Interface variants of a minibinder against a Fusibacter acetyltransferase

The target was ribosomal-protein-S5p-alanine acetyltransferase from Fusibacter.

Target sequence: MIFIENEHIKCRATLSADLEFVKTAEGDAENSRFVSQWTVSQHLAAIGDEDQMHITIEDSKTGKKVGYMLVAGLKNNNNNIELRRIVITDKGHGYGRQAFILMKQYIFDELKAHRLWLDVKTYNERGRHLYKSEGFVEEGIMRESTFYNGQYDSMVIMSILEHEYREFVHML

Starting minibinder sequence: MTIEEKIDKEMRKIVKKEIQALIEFIESLMKKDERIGKNEDVQQTLKALKILKKNRKLRAERMLEILIILKEIFIKAIEKLLQ

Folding the sequences together gives this model.
Amino acid sequence: MIFIENEHIKCRATLSADLEFVKTAEGDAENSRFVSQWTVSQHLAAIGDEDQMHITIEDSKTGKKVGYMLVAGLKNNNNNIELRRIVITDKGHGYGRQAFILMKQYIFDELKAHRLWLDVKTYNERGRHLYKSEGFVEEGIMRESTFYNGQYDSMVIMSILEHEYREFVHML
Amino acid sequence: MTIEEKIDKEMRKIVKKEIQALIEFIESLMKKDERIGKNEDVQQTLKALKILKKNRKLRAERMLEILIILKEIFIKAIEKLLQ
């Protein structure tokens, strides 16, 4: 099941056979600081849940798996959709930005979202910069809302509204 | 509705009955042994089974594949607890 693709990347439904790749991707030292380690059962729960999308990202020419995403809120009655995770394993080729752009398009155009939102750790400056460059607005800080590696971290809540997405696309 | 879609719908009902049976078995074991109830893999597997049971969109083949993996995770967790 392909959600969206272009000549460079394909965003498709994750299969059970992809979970070894997914576990390896989230367990990598560069990613583990920003992404919780899920069990296989947690990933299978997400695949089996109609409220969530578990997405595998492939290079369209080679078929190589280059990352994964989690999206939630498909059954949200207020048309709010969350980008819960994005993990890229083949860095430096623009796959992350391309996947984010394509999935943002799918979420607004196909899923008919009103609001797409995410949270990001306050110290993740690269992530915050990327999301701002894609039209996201910082809404506020959830103070010490998560516990990781012996300390409490704060999360910035960021979002983009449908009309802001439409205006952003027109400027491009 | 195509014949394939009708067969898939009936097969999903069968797989969901198997899912329910496994849920009830796990819950029975959790009541009898506190170690089983506190095990993370058992807890996450039970949650995954309950979510999978509610799914209306997955093909029966895919639901069955997920069920088989969840059974294996549960069995391995029990084997470790009983060593």
């Amino acid at each position: 099941m392909i959600f969206i693709e272009n000549e460079h990347i394909k965003c498709r439904a994750t299969l059970s056979a992809d979970l070894e790749f997914v576990k390896t991707a989230e367990g990598d030292a560069e990613n583990s600081r920003f992404v919780s380690q899920w069990t296989v059962s947690q990933h299978l729960a997400a695949i089996g849940d109609e409220d969530q999308m578990h997405i595998t990202i492939e290079d369209s020419k080679t078929g190589k798996k280059v990352g994964y995403m989690l999206v939630a809120g498909l059954k949200n009655n207020n048309n709010n959709i969350e980008l819960r995770r994005i993990v890229i394993t083949d860095k430096g080729h623009g796959y992350g930005r391309q996947a984010f752009i394509l999935m943002k398009q799918y979420i607004f155009d196909e899923l008919k979202a009103h609001r797409l939102w995410l949270d990001v750790k306050t110290y993740n400056e690269r992530g915050r910069h990327l999301y701002k460059s894609e039209g996201f607005v910082e809404e506020g800080i959830m103070r010490e809302s998560t516990f990781y590696n012996g300390q409490y971290d704060s999360m910035v809540i960021m979002s983009i509204l449908e009309h802001e997405y439409r205006e952003f696309v027109h400027m491009l | 509705m195509t014949i394939e879609e009708k067969i898939d719908k009936e097969m999903r009902k069968i797989v969901k009955k198997e899912i329910q049976a496994l849920i009830e078995f796990i819950e029975s074991l959790m009541k009898k042994d506190e170690r089983i109830g506190k095990n993370e893999d058992v807890q996450q597997t039970l949650k995954a089974l309950k979510i999978l049971k509610k799914n209306r969109k997955l093909r029966a083949e895919r639901m069955l594949e997920i069920l088989i993996i969840l059974k294996e995770i549960f069995i391995k967790a029990i084997e470790k607890l009983l060593q």

All structures and effects on binding described here were predicted by computation, not measured.

The first candidate carried histidine in place of Gln44, a residue in binder helix 3 that rested against target Gln42. Following this swap, the target was predicted to be bound far worse than by the starting design. The candidate could not be placed reliably on the target, so no contacts were available to explain the loss, and the start remained the working design.

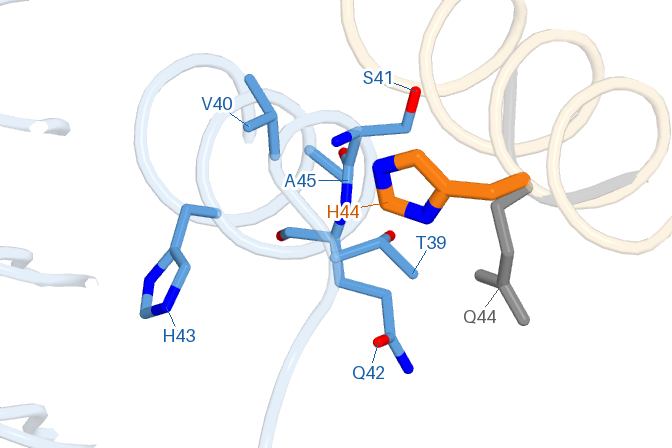
Histidine (orange) in place of binder Gln44 (gray), overlaid on the earlier pose, with target residues including Thr39, Ser41 and Gln42 in blue. Throughout, dashed lines are the polar contacts of just the one model drawn; a bond that most other predictions lack is treated as absent in the text.

Tyrosine was next tried in place of Asn55, a binder loop residue that hydrogen-bonded to the backbone of target Gly48 and lay against Gly48 and Glu50. In the model, this swap strongly disfavored binding. No dependable pose emerged, possibly because a large ring could not fit where the short amide had reached the target backbone.

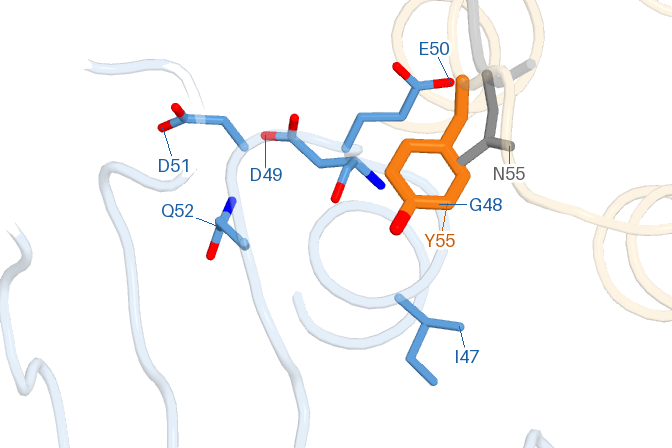
Tyrosine in place of binder Asn55, overlaid on the earlier pose near target Gly48, Asp49 and Glu50.

In binder helix 4, phenylalanine went in place of Ile66, which contacted target Leu44. Versus the working design, this candidate was predicted to be much the weaker binder. Its position on the target was uncertain. Both side chains are hydrophobic, so the size or shape of the ring was the likely difficulty.

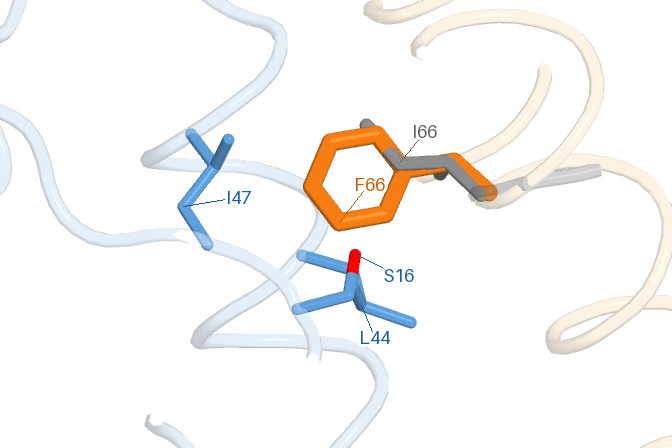
Phenylalanine in place of binder Ile66, overlaid on the earlier pose near target Ser16, Leu44 and Ile47.

Another candidate had threonine in place of Ile51, which leaned on target Asp49 from helix 3. Set against the working design, it was computed to be a far weaker binder. It had no well-defined binding mode, perhaps because the smaller, more polar threonine covered too little target surface.

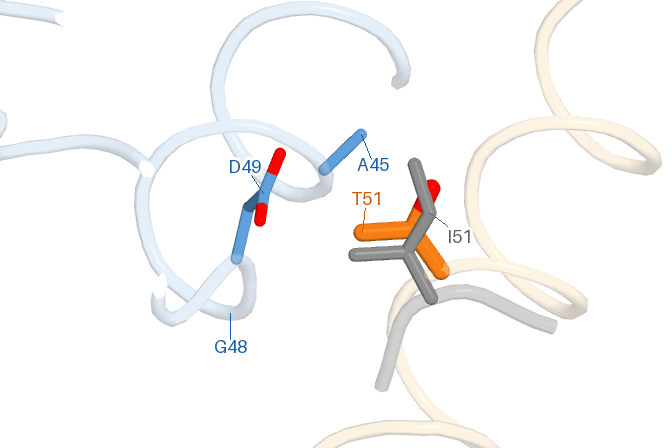
Threonine in place of binder Ile51, with target Ala45, Gly48 and Asp49.

Glutamine was put in place of Glu40, a helix 3 residue that only grazed target Thr39. With this swap applied, predicted binding went down sharply. The complex could not be modelled with confidence. Removing a negative charge may have mattered, but the faint original contact did not explain so large an effect.

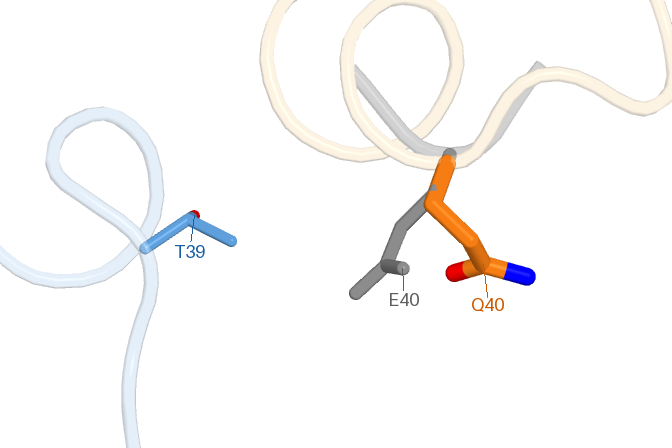
Glutamine in place of binder Glu40, with target Thr39.

Glutamine was also tried in place of Leu70, which sat against target Ser41 and Leu44 from helix 4. Taken on its own, this swap appeared to disfavor modelled binding heavily. No reliable arrangement was found, suggesting that a polar amide was a poor partner for the nonpolar side chain of target Leu44.

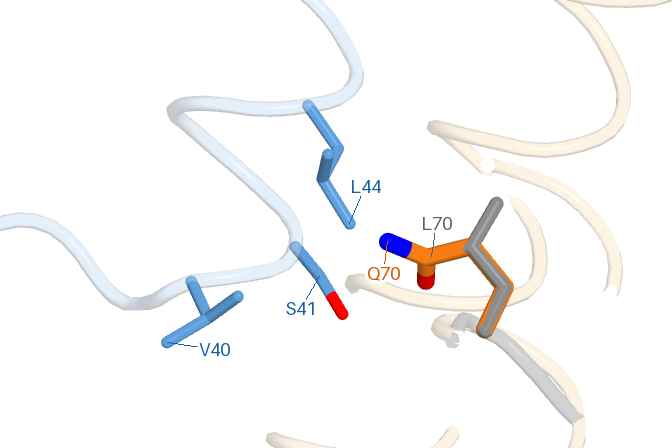
Glutamine in place of binder Leu70, overlaid on the earlier pose near target Val40, Ser41 and Leu44.

The next candidate carried alanine in place of Thr45, a helix 3 residue hydrogen-bonded to target Ser41. After the swap, the target was expected to be bound much less well than by the working design. The pose became uncertain. Alanine has no hydroxyl, so loss of the hydrogen bond was a plausible cause.

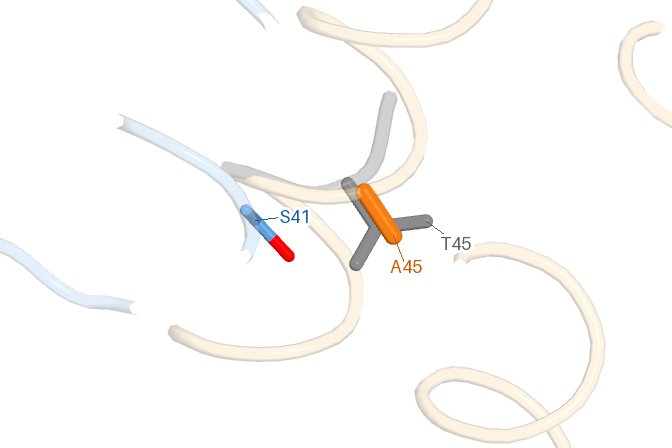
Alanine in place of binder Thr45, with target Ser41.

Glutamate was then tested in place of Leu70, the helix 4 partner of target Ser41 and Leu44. This change was predicted to disfavor binding greatly. As with glutamine, the binder had no settled position. Both results pointed to a need for nonpolar surface here, and burying a charge would probably carry a cost of its own.

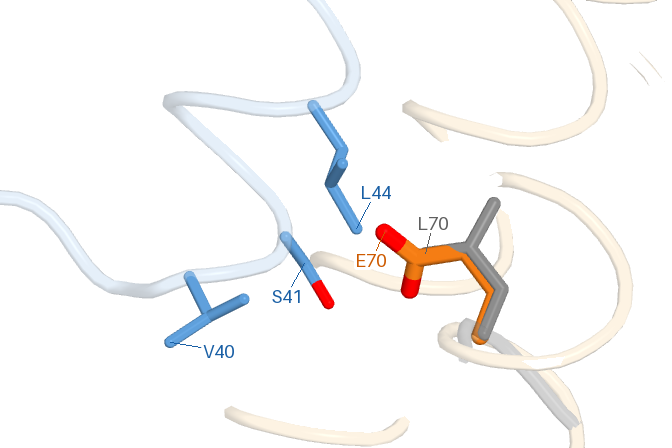
Glutamate in place of binder Leu70, overlaid on the earlier pose near target Val40, Ser41 and Leu44.

Elsewhere in helix 4, glutamine went in place of Arg62, which made only marginal contact with target Leu15. Versus the working design, this candidate was predicted to be by far the stronger binder, and it became the new working design. Gln62 touched Leu15 just as lightly, so that contact did not account for the gain. Removing a long, positively charged side chain may have helped indirectly.

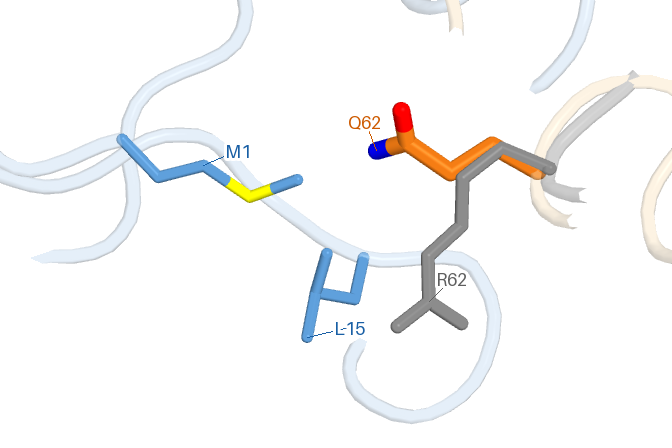
Glutamine in place of binder Arg62, with target Met1 and Leu15.

On this background, isoleucine was tried in place of loop residue Asn55, which still lay against target Gly48 and hydrogen-bonded to its backbone. Compared with the working design, the candidate was a much weaker binder in the model. It yielded no trustworthy pose. Isoleucine, like tyrosine, lacks the short amide, which supported the inference that the bond to the target backbone was important.

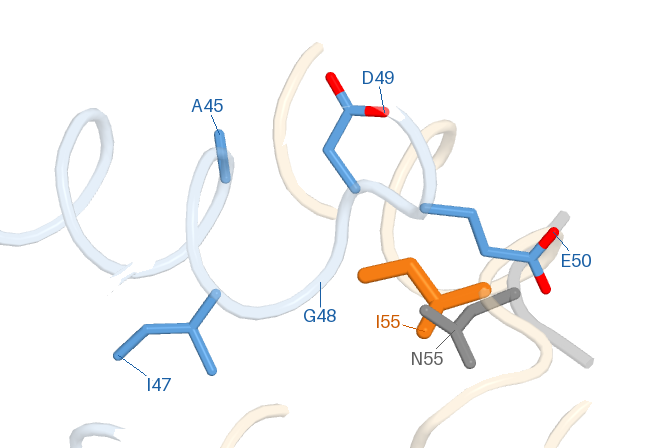
Isoleucine in place of binder Asn55, overlaid on the earlier pose near target Gly48, Asp49 and Glu50.

Histidine in place of Gln44 was tested again, now alongside Gln62. In this working design, Gln44 hydrogen-bonded to target Thr39 as well as resting on Gln42. When the swap was applied, predicted binding went up, and it was carried forward. His44 kept both contacts, and binder Arg56 gained packing against target Glu50. Since the same swap had fared badly earlier, its value apparently depended on the background, perhaps on position 44 already lying within reach of Thr39.

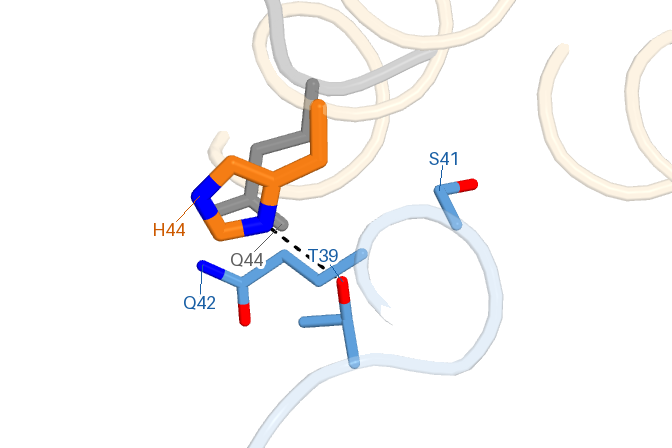
Histidine in place of binder Gln44, with target Thr39, Ser41 and Gln42.

Isoleucine was next put in place of Ala48, which met target Ala45 from helix 3. By itself, this swap appeared to disfavor computed binding severely. The candidate could not be positioned with any certainty. Two facing alanines let helices approach closely, and a branched side chain probably did not fit between them.

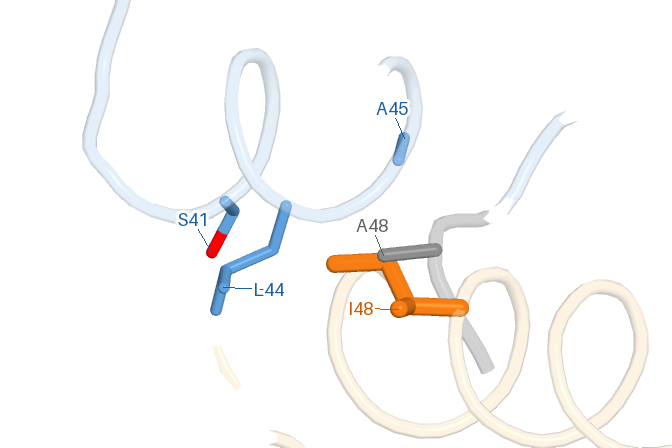
Isoleucine in place of binder Ala48, with target Ser41, Leu44 and Ala45.

A further candidate had asparagine in place of Glu40, which by now sat against target Thr39. Following the swap, the target was predicted to be bound about as well as by the working design, which was left unchanged. Asn40 had no persistent target contact, and binder Arg56 lost its packing on target Glu50, so neither interaction seemed essential. Nor did the negative charge appear necessary in this background, which left the earlier glutamine result unexplained.

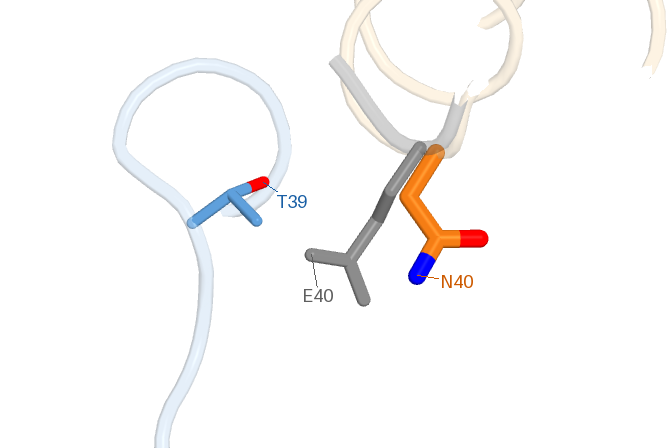
Asparagine in place of binder Glu40, with target Thr39.

Methionine was tried in place of Leu58, a binder loop residue that brushed target Ile47 and Gly48. This swap favored binding in the model and was taken into the working design. Met58 settled against Ile47, while binder Asn55 regained packing on target Glu50 and binder Arg56 lost it. The longer, flexible methionine likely reached a hydrophobic surface that leucine had only skimmed.

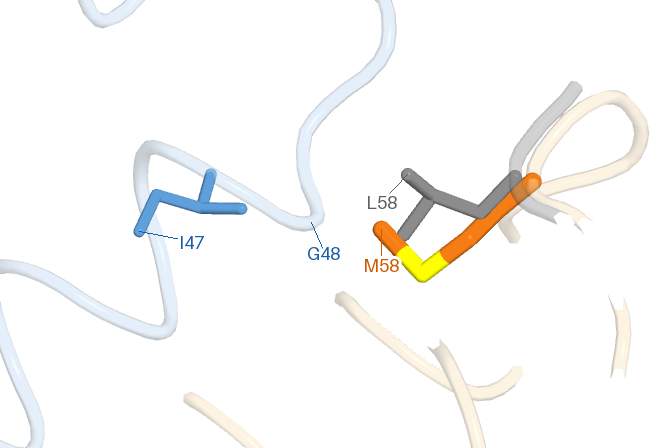
Methionine in place of binder Leu58, with target Ile47 and Gly48.

Glutamine was put in place of Ile66, which still contacted target Leu44 from helix 4. Versus the working design, this candidate was expected to be a far weaker binder. No convincing complex was obtained. Together with the phenylalanine result, this suggested that the site needed both nonpolar character and a compact shape.

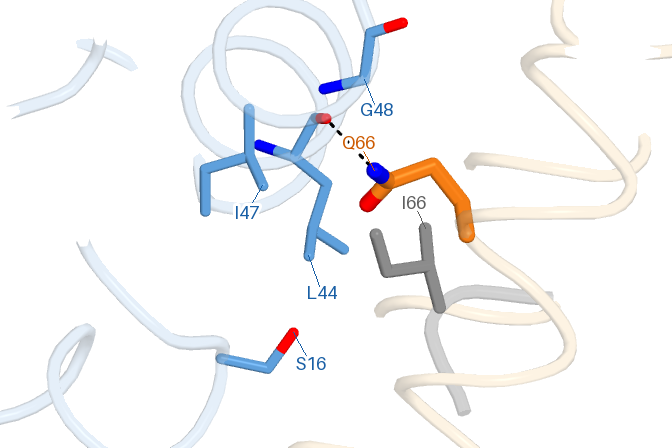
Glutamine in place of binder Ile66, with target Ser16, Leu44, Ile47 and Gly48.

The best design overall carried glutamine in place of Arg62, histidine in place of Gln44 and methionine in place of Leu58. It was predicted to bind far better than the start, and its interface was modelled with confidence.

Final minibinder sequence: MTIEEKIDKEMRKIVKKEIQALIEFIESLMKKDERIGKNEDVQHTLKALKILKKNRKMRAEQMLEILIILKEIFIKAIEKLLQ

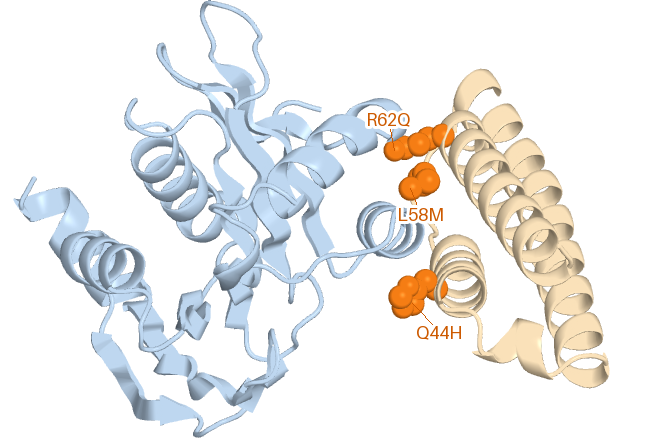
The whole final complex, with the target in pale blue, the binder in pale orange and the side chains that differ from the start as orange spheres.

Taken together, the predictions favored a binder that covered the target helix from Val40 to Gly48 with aliphatic side chains. Binder Ile66, Ile69 and Leu70 gathered around target Leu44, and Ile73 met Val40, although positions 69 and 73 were not varied. The preferred design also kept a small alanine at binder position 48 opposite target Ala45 and an isoleucine at 51 against Asp49, with a flexible methionine at 58 reaching Ile47.

Around this packing, the predictions favored hydrogen-bonding groups: the binder's Thr45 hydroxyl for target Ser41, its Asn55 amide for the Gly48 backbone and, once Gln62 was present, its His44 for Thr39. The backbone of binder Arg56 also bonded to target Glu50. At the margins, glutamine was much preferred to arginine at binder position 62, and glutamate at 40 was matched by asparagine but, in the starting background, not by glutamine. The changes predicted to be worth avoiding were polar residues at 51, 66 or 70, extra bulk at 48 or 66, and loss of the hydrogen-bonding side chains at 45 and 55.